# Mutating a nanobody against an Astrithrvirus peptidase C51 domain-containing protein

Target, a peptidase C51 domain-containing protein from Astrithrvirus: MMHDKAAEYIGINAERKRGLMNYYNENCARFVKPSRRYYIKDGDNWCAMFTSVIANMYGLSPDQFPYEVSVGEQVKLARQMGIYTANMELAKPDDLIIFDWQGVNGWPDHVGFIKEIKNGVITTIEGNYKGTVGGRIIAMNSKFINGVIRL

Starting nanobody (numbered sequentially along the chain): QVQLQESGGGLVQAGGSLRLSCAASGGTSSIIYMAWFRQAPGKAREFAAGIYWISGSTDYEDSVKGRFTISRDNAKNTMYLQMNSLKPEDTAVYYCAAIRDGGSFFLFIEENYDYWGKGTQVTVSS

Backbone model:
Amino acid sequence: MMHDKAAEYIGINAERKRGLMNYYNENCARFVKPSRRYYIKDGDNWCAMFTSVIANMYGLSPDQFPYEVSVGEQVKLARQMGIYTANMELAKPDDLIIFDWQGVNGWPDHVGFIKEIKNGVITTIEGNYKGTVGGRIIAMNSKFINGVIRL
Amino acid sequence: QVQLQESGGGLVQAGGSLRLSCAASGGTSSIIYMAWFRQAPGKAREFAAGIYWISGSTDYEDSVKGRFTISRDNAKNTMYLQMNSLKPEDTAVYYCAAIRDGGSFFLFIEENYDYWGKGTQVTVSS
């Protein structure tokens, strides 16, 4: 599953993070329309890039996955593709979970893979978690969840 | 901020029982997981038992499994540790700890806990 592939990167150092950024620029950025295409740089937020890299390594086409480096733009694309939902009851492992840590503005600011949903608790694997690949536990009804991208 | 207060520690003979309590206050609706860590003299502080606040699902370190039972009372915002068949090696300071909603899923690592109590001493004499 994609979250298993993502978990292989837990705890990576800066050199390996740069390797993922190079992978994105070489293999994923070309799927973004030219007017939005951006080559990610060291120092950029990279959680959406990480999801795109894992999806590409897993073999998802741009018809199946919203390739992007921006969480907000990734969600916009997912809405256009008809695969976004705020209904957490539809969430499954390997879906992208979308966060809004800033709260009431409704603008999404972080993304990760769902690893497990059990007894109302979601476990994730995320890029740019405290500067590396990590994961969190979060309540399924948490106010911090914006929604999911169904993959 | 969330505050945690342990109680129920003391001196007990081997084979005996104690029940620890950890009362949580101050914004406790943000807590997703609570745990007991223990620190024996001269040793690192280690995970002993934990509980998911919403589901009640539990985790136990192997050396306490079958002897310790963790539980919670959500109405009182209180976690309990029932310790039975106590052994001298259970002698330690026991700390209550909590992870907030969205905290790390590496539950056995003390550095991933957001809130800590001051600890309560448990001494098991032979």

Every structure and binding outcome here comes from prediction, and nothing was measured.

1. Gly103Ser added a small polar side chain to the nanobody's CDR3, where the glycine had made a backbone-to-backbone hydrogen bond with target Ile137. The design scored far below the starting nanobody and was dropped. No reliable binding mode emerged. Glycine needs little room and allows unusual backbone angles, and either property may have let CDR3 lie against this target strand.

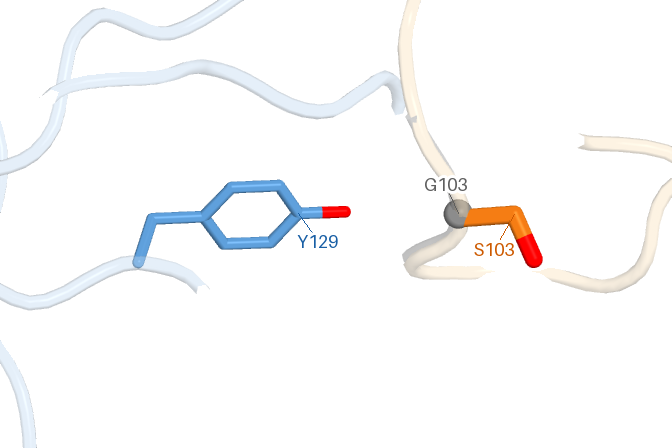
Gly103Ser near target Tyr129, with the old side chain in gray, the new one in orange and target residues in blue. The close-ups each come from a single predicted structure, whose polar contacts are dashed; the text goes by what most predictions agree on, which may be fewer bonds.

2. Tyr33Val shrank a CDR1 residue that had only grazed target Ile137. Predicted binding was much weaker, so the tyrosine stayed. The nanobody could no longer be placed with confidence. So light a contact does not explain the loss, though the ring may have supported the nanobody's own loops.

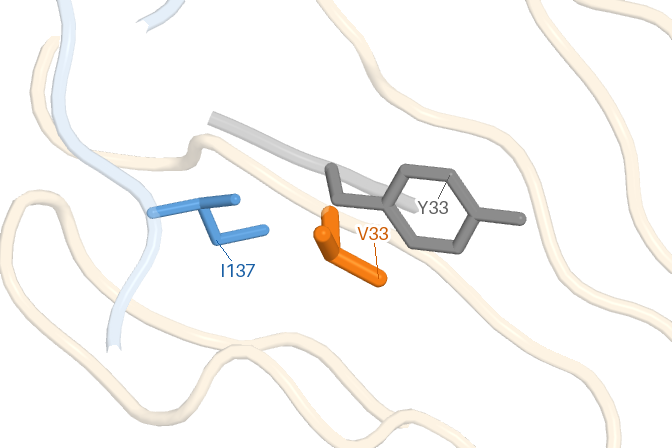
Tyr33Val beside target Ile137.

3. Ser104Phe put an aromatic ring in CDR3, at a residue whose backbone had hydrogen-bonded to target Tyr129. The result was a large predicted loss, and the mutation was discarded. The modelled complex was too uncertain to read. Phenylalanine has the same backbone groups as serine, so its bulk may have kept the loop from settling into place.

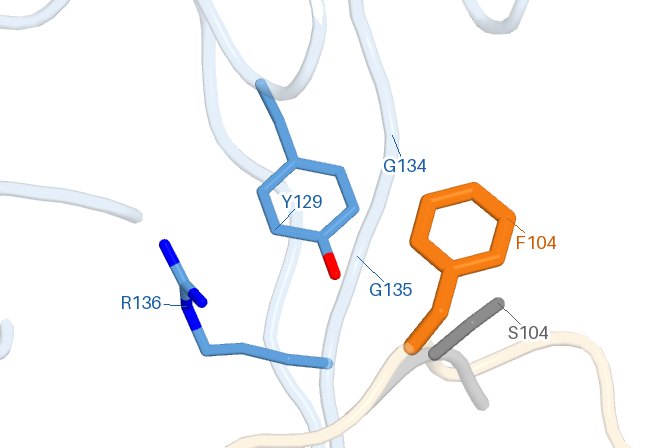
Ser104Phe with target Tyr129, Gly135 and Arg136.

4. Gly102Asp introduced a negative charge in CDR3, where the glycine's backbone had hydrogen-bonded to target Arg136 and to the backbone of Ile137. Predicted affinity was far lower, and the glycine was retained. No dependable complex was found. Aspartate can pair with arginine, but such a close backbone approach probably left no space for it.

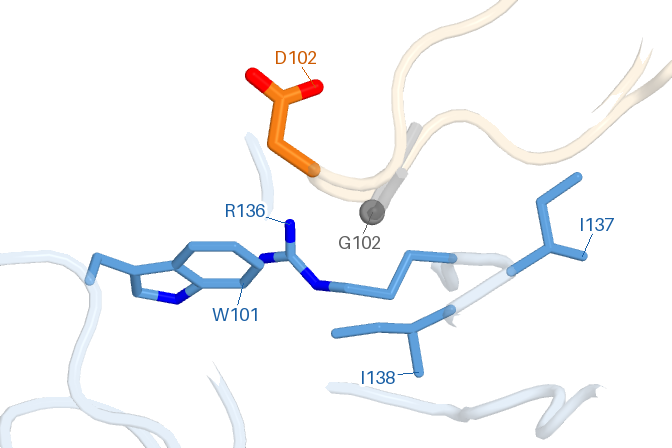
Gly102Asp laid onto the earlier design's pose, with target Trp101, Arg136, Ile137 and Ile138.

5. Gly102Pro placed a rigid ring at the same link to target Arg136 and Ile137. This design scored far below the starting nanobody and was set aside. Its position on the target was unresolved. Proline lacks a backbone NH and restricts backbone angles, but the similar loss with aspartate suggested a general need for glycine's size or flexibility.

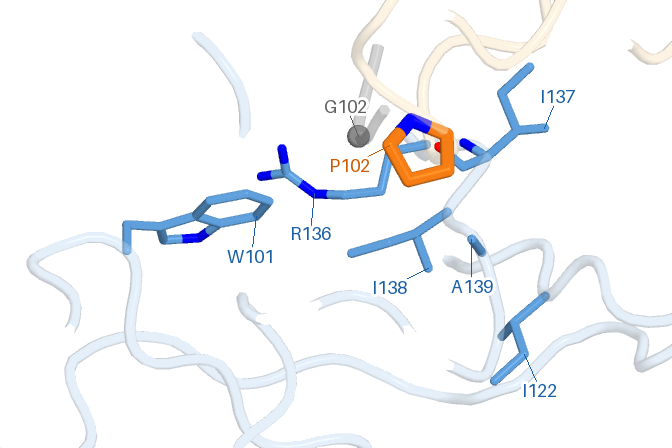
Gly102Pro laid onto the earlier design's pose, with target Trp101 and Arg136 through Ala139.

6. Ser55Gln lengthened a polar CDR2 side chain that had rested against Asn119 in a target loop. Predicted affinity was essentially unchanged, and the mutation was not adopted. The glutamine still met Asn119 and also reached target Val121. Any benefit of that contact may have been offset by the cost of ordering a longer side chain.

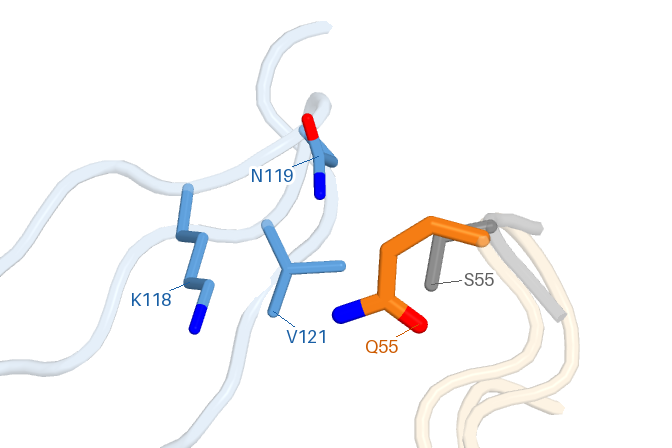
Ser55Gln with target Lys118, Asn119 and Val121.

7. Gly103Met put a long, flexible, nonpolar side chain on the CDR3 residue paired with the backbone of target Ile137. A large predicted loss followed, and methionine was rejected. The prediction gave no trustworthy arrangement of the two proteins. With polar serine faring similarly, size or backbone shape seemed a likelier cause than polarity.

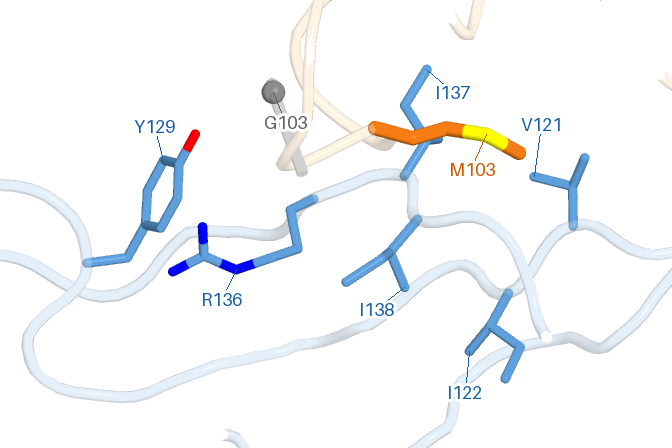
Gly103Met laid onto the earlier design's pose, with target Tyr129, Arg136, Ile137 and Ile138.

8. Gly103Phe brought a flat aromatic ring to the same backbone contact with target Ile137. Predicted binding was far weaker, leaving the starting nanobody as the best design so far. There was no credible complex to inspect. Small, flexible and aromatic replacements had all lost heavily, suggesting that this position needed to be free of a side chain.

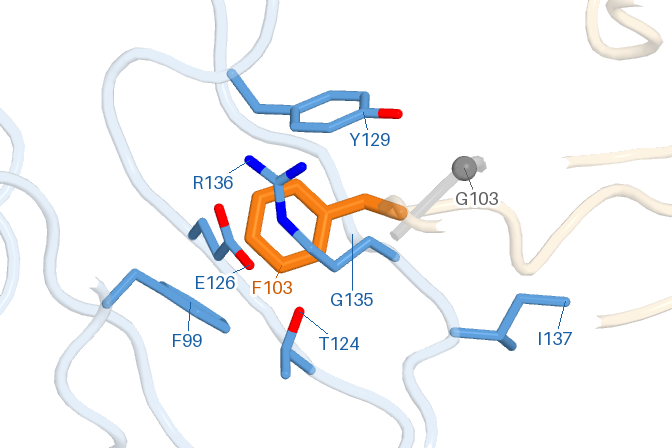
Gly103Phe laid onto the earlier design's pose, with target Tyr129, Gly135, Arg136 and Ile137.

9. Phe106Thr replaced a CDR3 ring that had leaned on Ile10 in a target loop. The design scored far below the best design so far and was not kept. Where it would sit was unclear. Threonine is shorter and more polar, so it probably could not cover the hydrophobic isoleucine as the ring had.

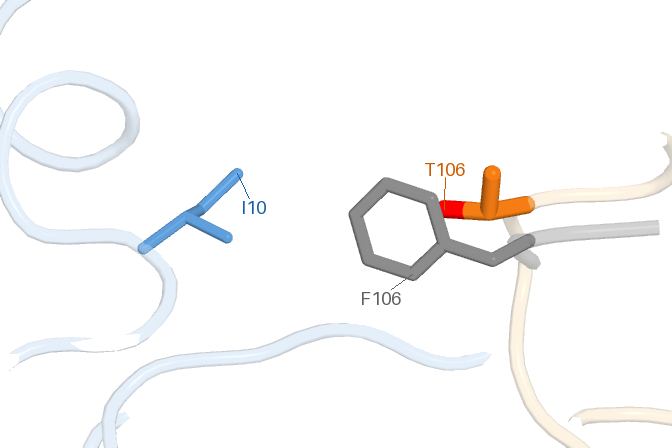
Phe106Thr beside target Ile10.

10. Asp101Leu exchanged a charged CDR3 side chain for a nonpolar one of similar size. The aspartate had lain against target Ile138 and hydrogen-bonded to Ser142 and the backbone of Ala139. Predicted affinity was much lower, so aspartate remained. No convincing binding mode was obtained. Leucine's side chain cannot form hydrogen bonds, which likely left those target groups without a partner.

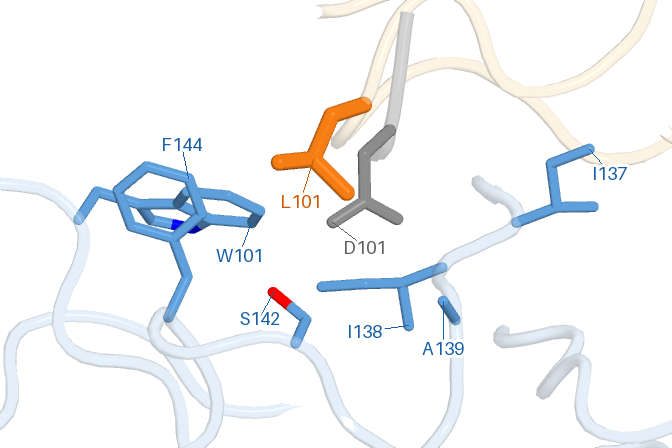
Asp101Leu with target Ile138, Ala139, Ser142 and Phe144.

11. Phe105Tyr added a hydroxyl to a CDR3 ring. The phenylalanine had packed against target Thr123, Ile125, Gly135 and Arg136, while its backbone hydrogen-bonded to that of Gly135. The design scored about level with the best design so far, and phenylalanine stayed. Tyrosine traded the Ile125 contact for one with Ile137 and preserved the rest. The shared aromatic ring apparently mattered more than the hydroxyl.

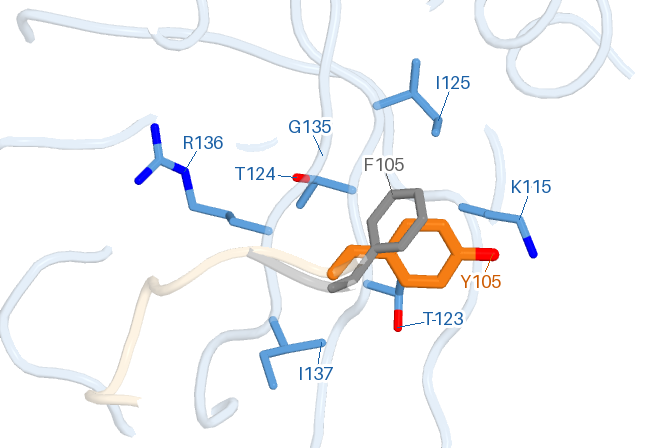
Phe105Tyr with target Thr123, Ile125, Gly135, Arg136 and Ile137.

12. Phe108Lys made a hydrophobic CDR3 residue positively charged. The phenylalanine had no persistent contact with the target. Predicted binding was stronger, and this became the best design so far. Lysine made no lasting contact either, so the contacts did not explain the gain. An effect on loop shape or overall charge was possible.

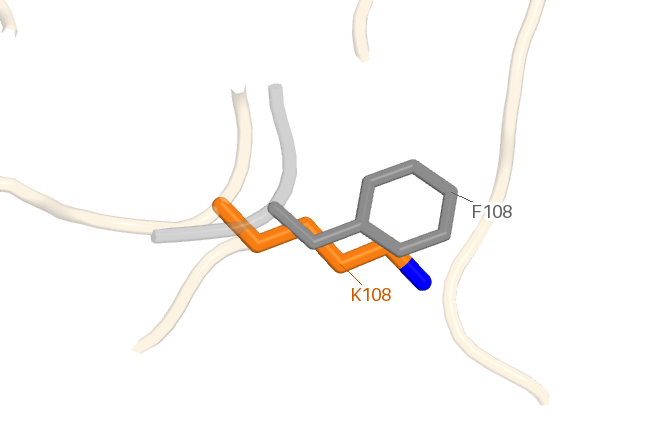
Phe108Lys, with no target residue close enough to be drawn.

13. Asp101Asn, made on the Lys108 design, removed the charge from the CDR3 residue that had engaged target Ile138, Ala139 and Ser142. Predicted affinity was lower, and the mutation was dropped. Asparagine kept the hydrogen bond to the Ala139 backbone but lost the Ser142 bond and the Ile138 packing. Together with the larger loss for leucine, this suggested that the site favored a carboxylate, whose two oxygens both accept hydrogen bonds.

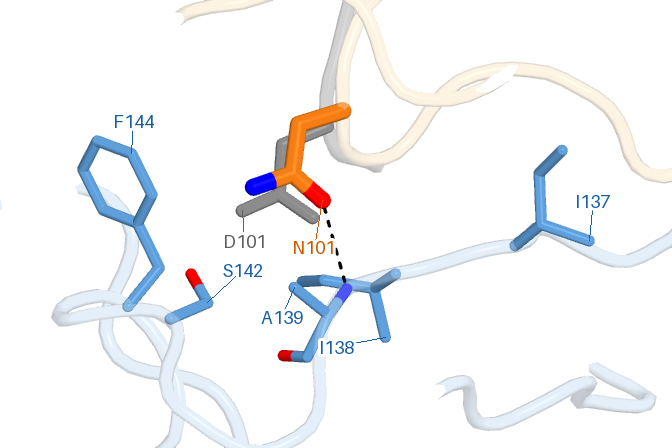
Asp101Asn with target Ile138, Ala139 and Ser142.

14. Gly102Asp was made again, now alongside Lys108, at the CDR3 glycine that had bonded to target Arg136 and Ile137. It scored far below the best design so far and was discarded. The complex again could not be modelled reliably. Seeing this in both backgrounds supported a local requirement for glycine.

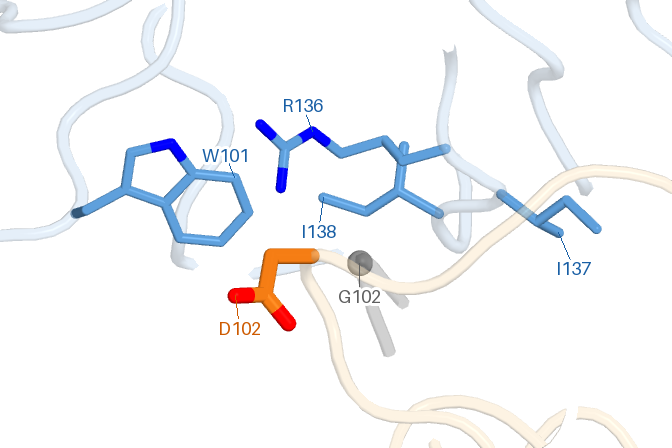
Gly102Asp in the Lys108 design, with target Trp101, Arg136, Ile137 and Ile138.

15. Ser55Gly, also made on the Lys108 design, removed the CDR2 side chain that had touched target Asn119. It brought a predicted gain and was kept. The glycine only brushed Asn119, but nanobody Ile54 now packed against target Gly120, and nanobody Ser57 hydrogen-bonded to Asn119. Glycine may have let CDR2 settle so that these neighbors could engage, something neither serine nor glutamine had allowed.

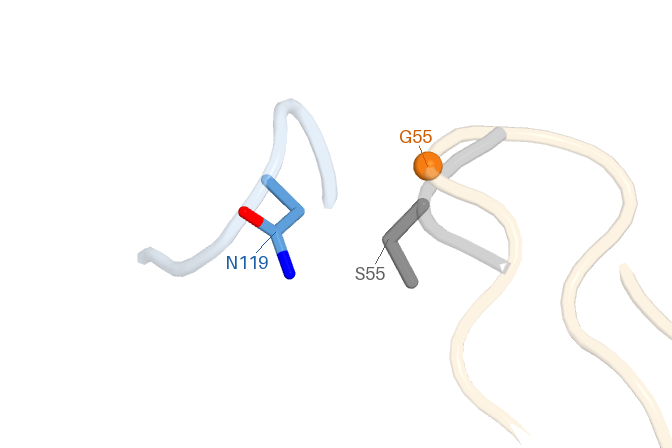
Ser55Gly beside target Asn119.

The best design overall carried Phe108Lys and Ser55Gly. It scored far above the starting nanobody, and its interface was predicted with confidence.

Final nanobody: QVQLQESGGGLVQAGGSLRLSCAASGGTSSIIYMAWFRQAPGKAREFAAGIYWIGGSTDYEDSVKGRFTISRDNAKNTMYLQMNSLKPEDTAVYYCAAIRDGGSFFLKIEENYDYWGKGTQVTVSS

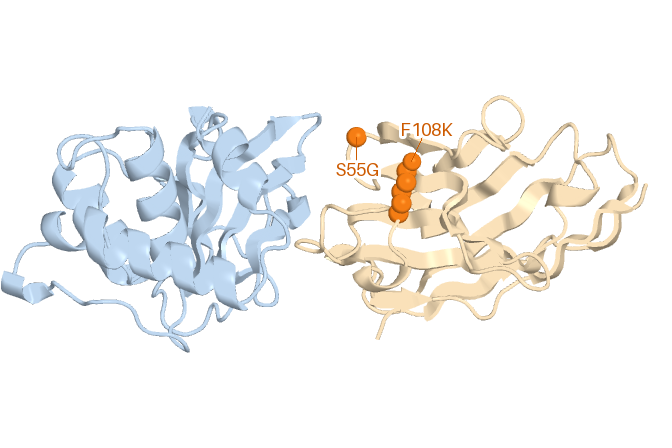
The whole final complex, with the target in pale blue, the nanobody in pale orange and the side chains that differ from the start as orange spheres.

The predictions favor a binder that runs its backbone along the target strand from Gly135 to Ala139. In this nanobody, that means keeping glycine at 102 and 103, and a carboxylate at 101 to meet target Ala139 and Ser142. Serine suits 104, whose backbone bonds to target Tyr129. Position 105 takes either phenylalanine or tyrosine over target Thr123, Gly135 and Arg136, and 106 favors a large hydrophobic ring against target Ile10.

Nanobody Ile32, Tyr52 and Ile54 cover a largely nonpolar patch that includes target Val121, Ile137, Ile138 and Ala139, although none of the three was varied. Beside them, the predictions favor glycine at 55, with Ser57 bonding to target Asn119. They also prefer lysine to phenylalanine at 108, for reasons the interface does not reveal.

The changes to avoid, by these predictions, are adding side chains at 102 or 103, putting bulk at 104, removing the charge at 101, and swapping the rings at 33 or 106 for small branched residues.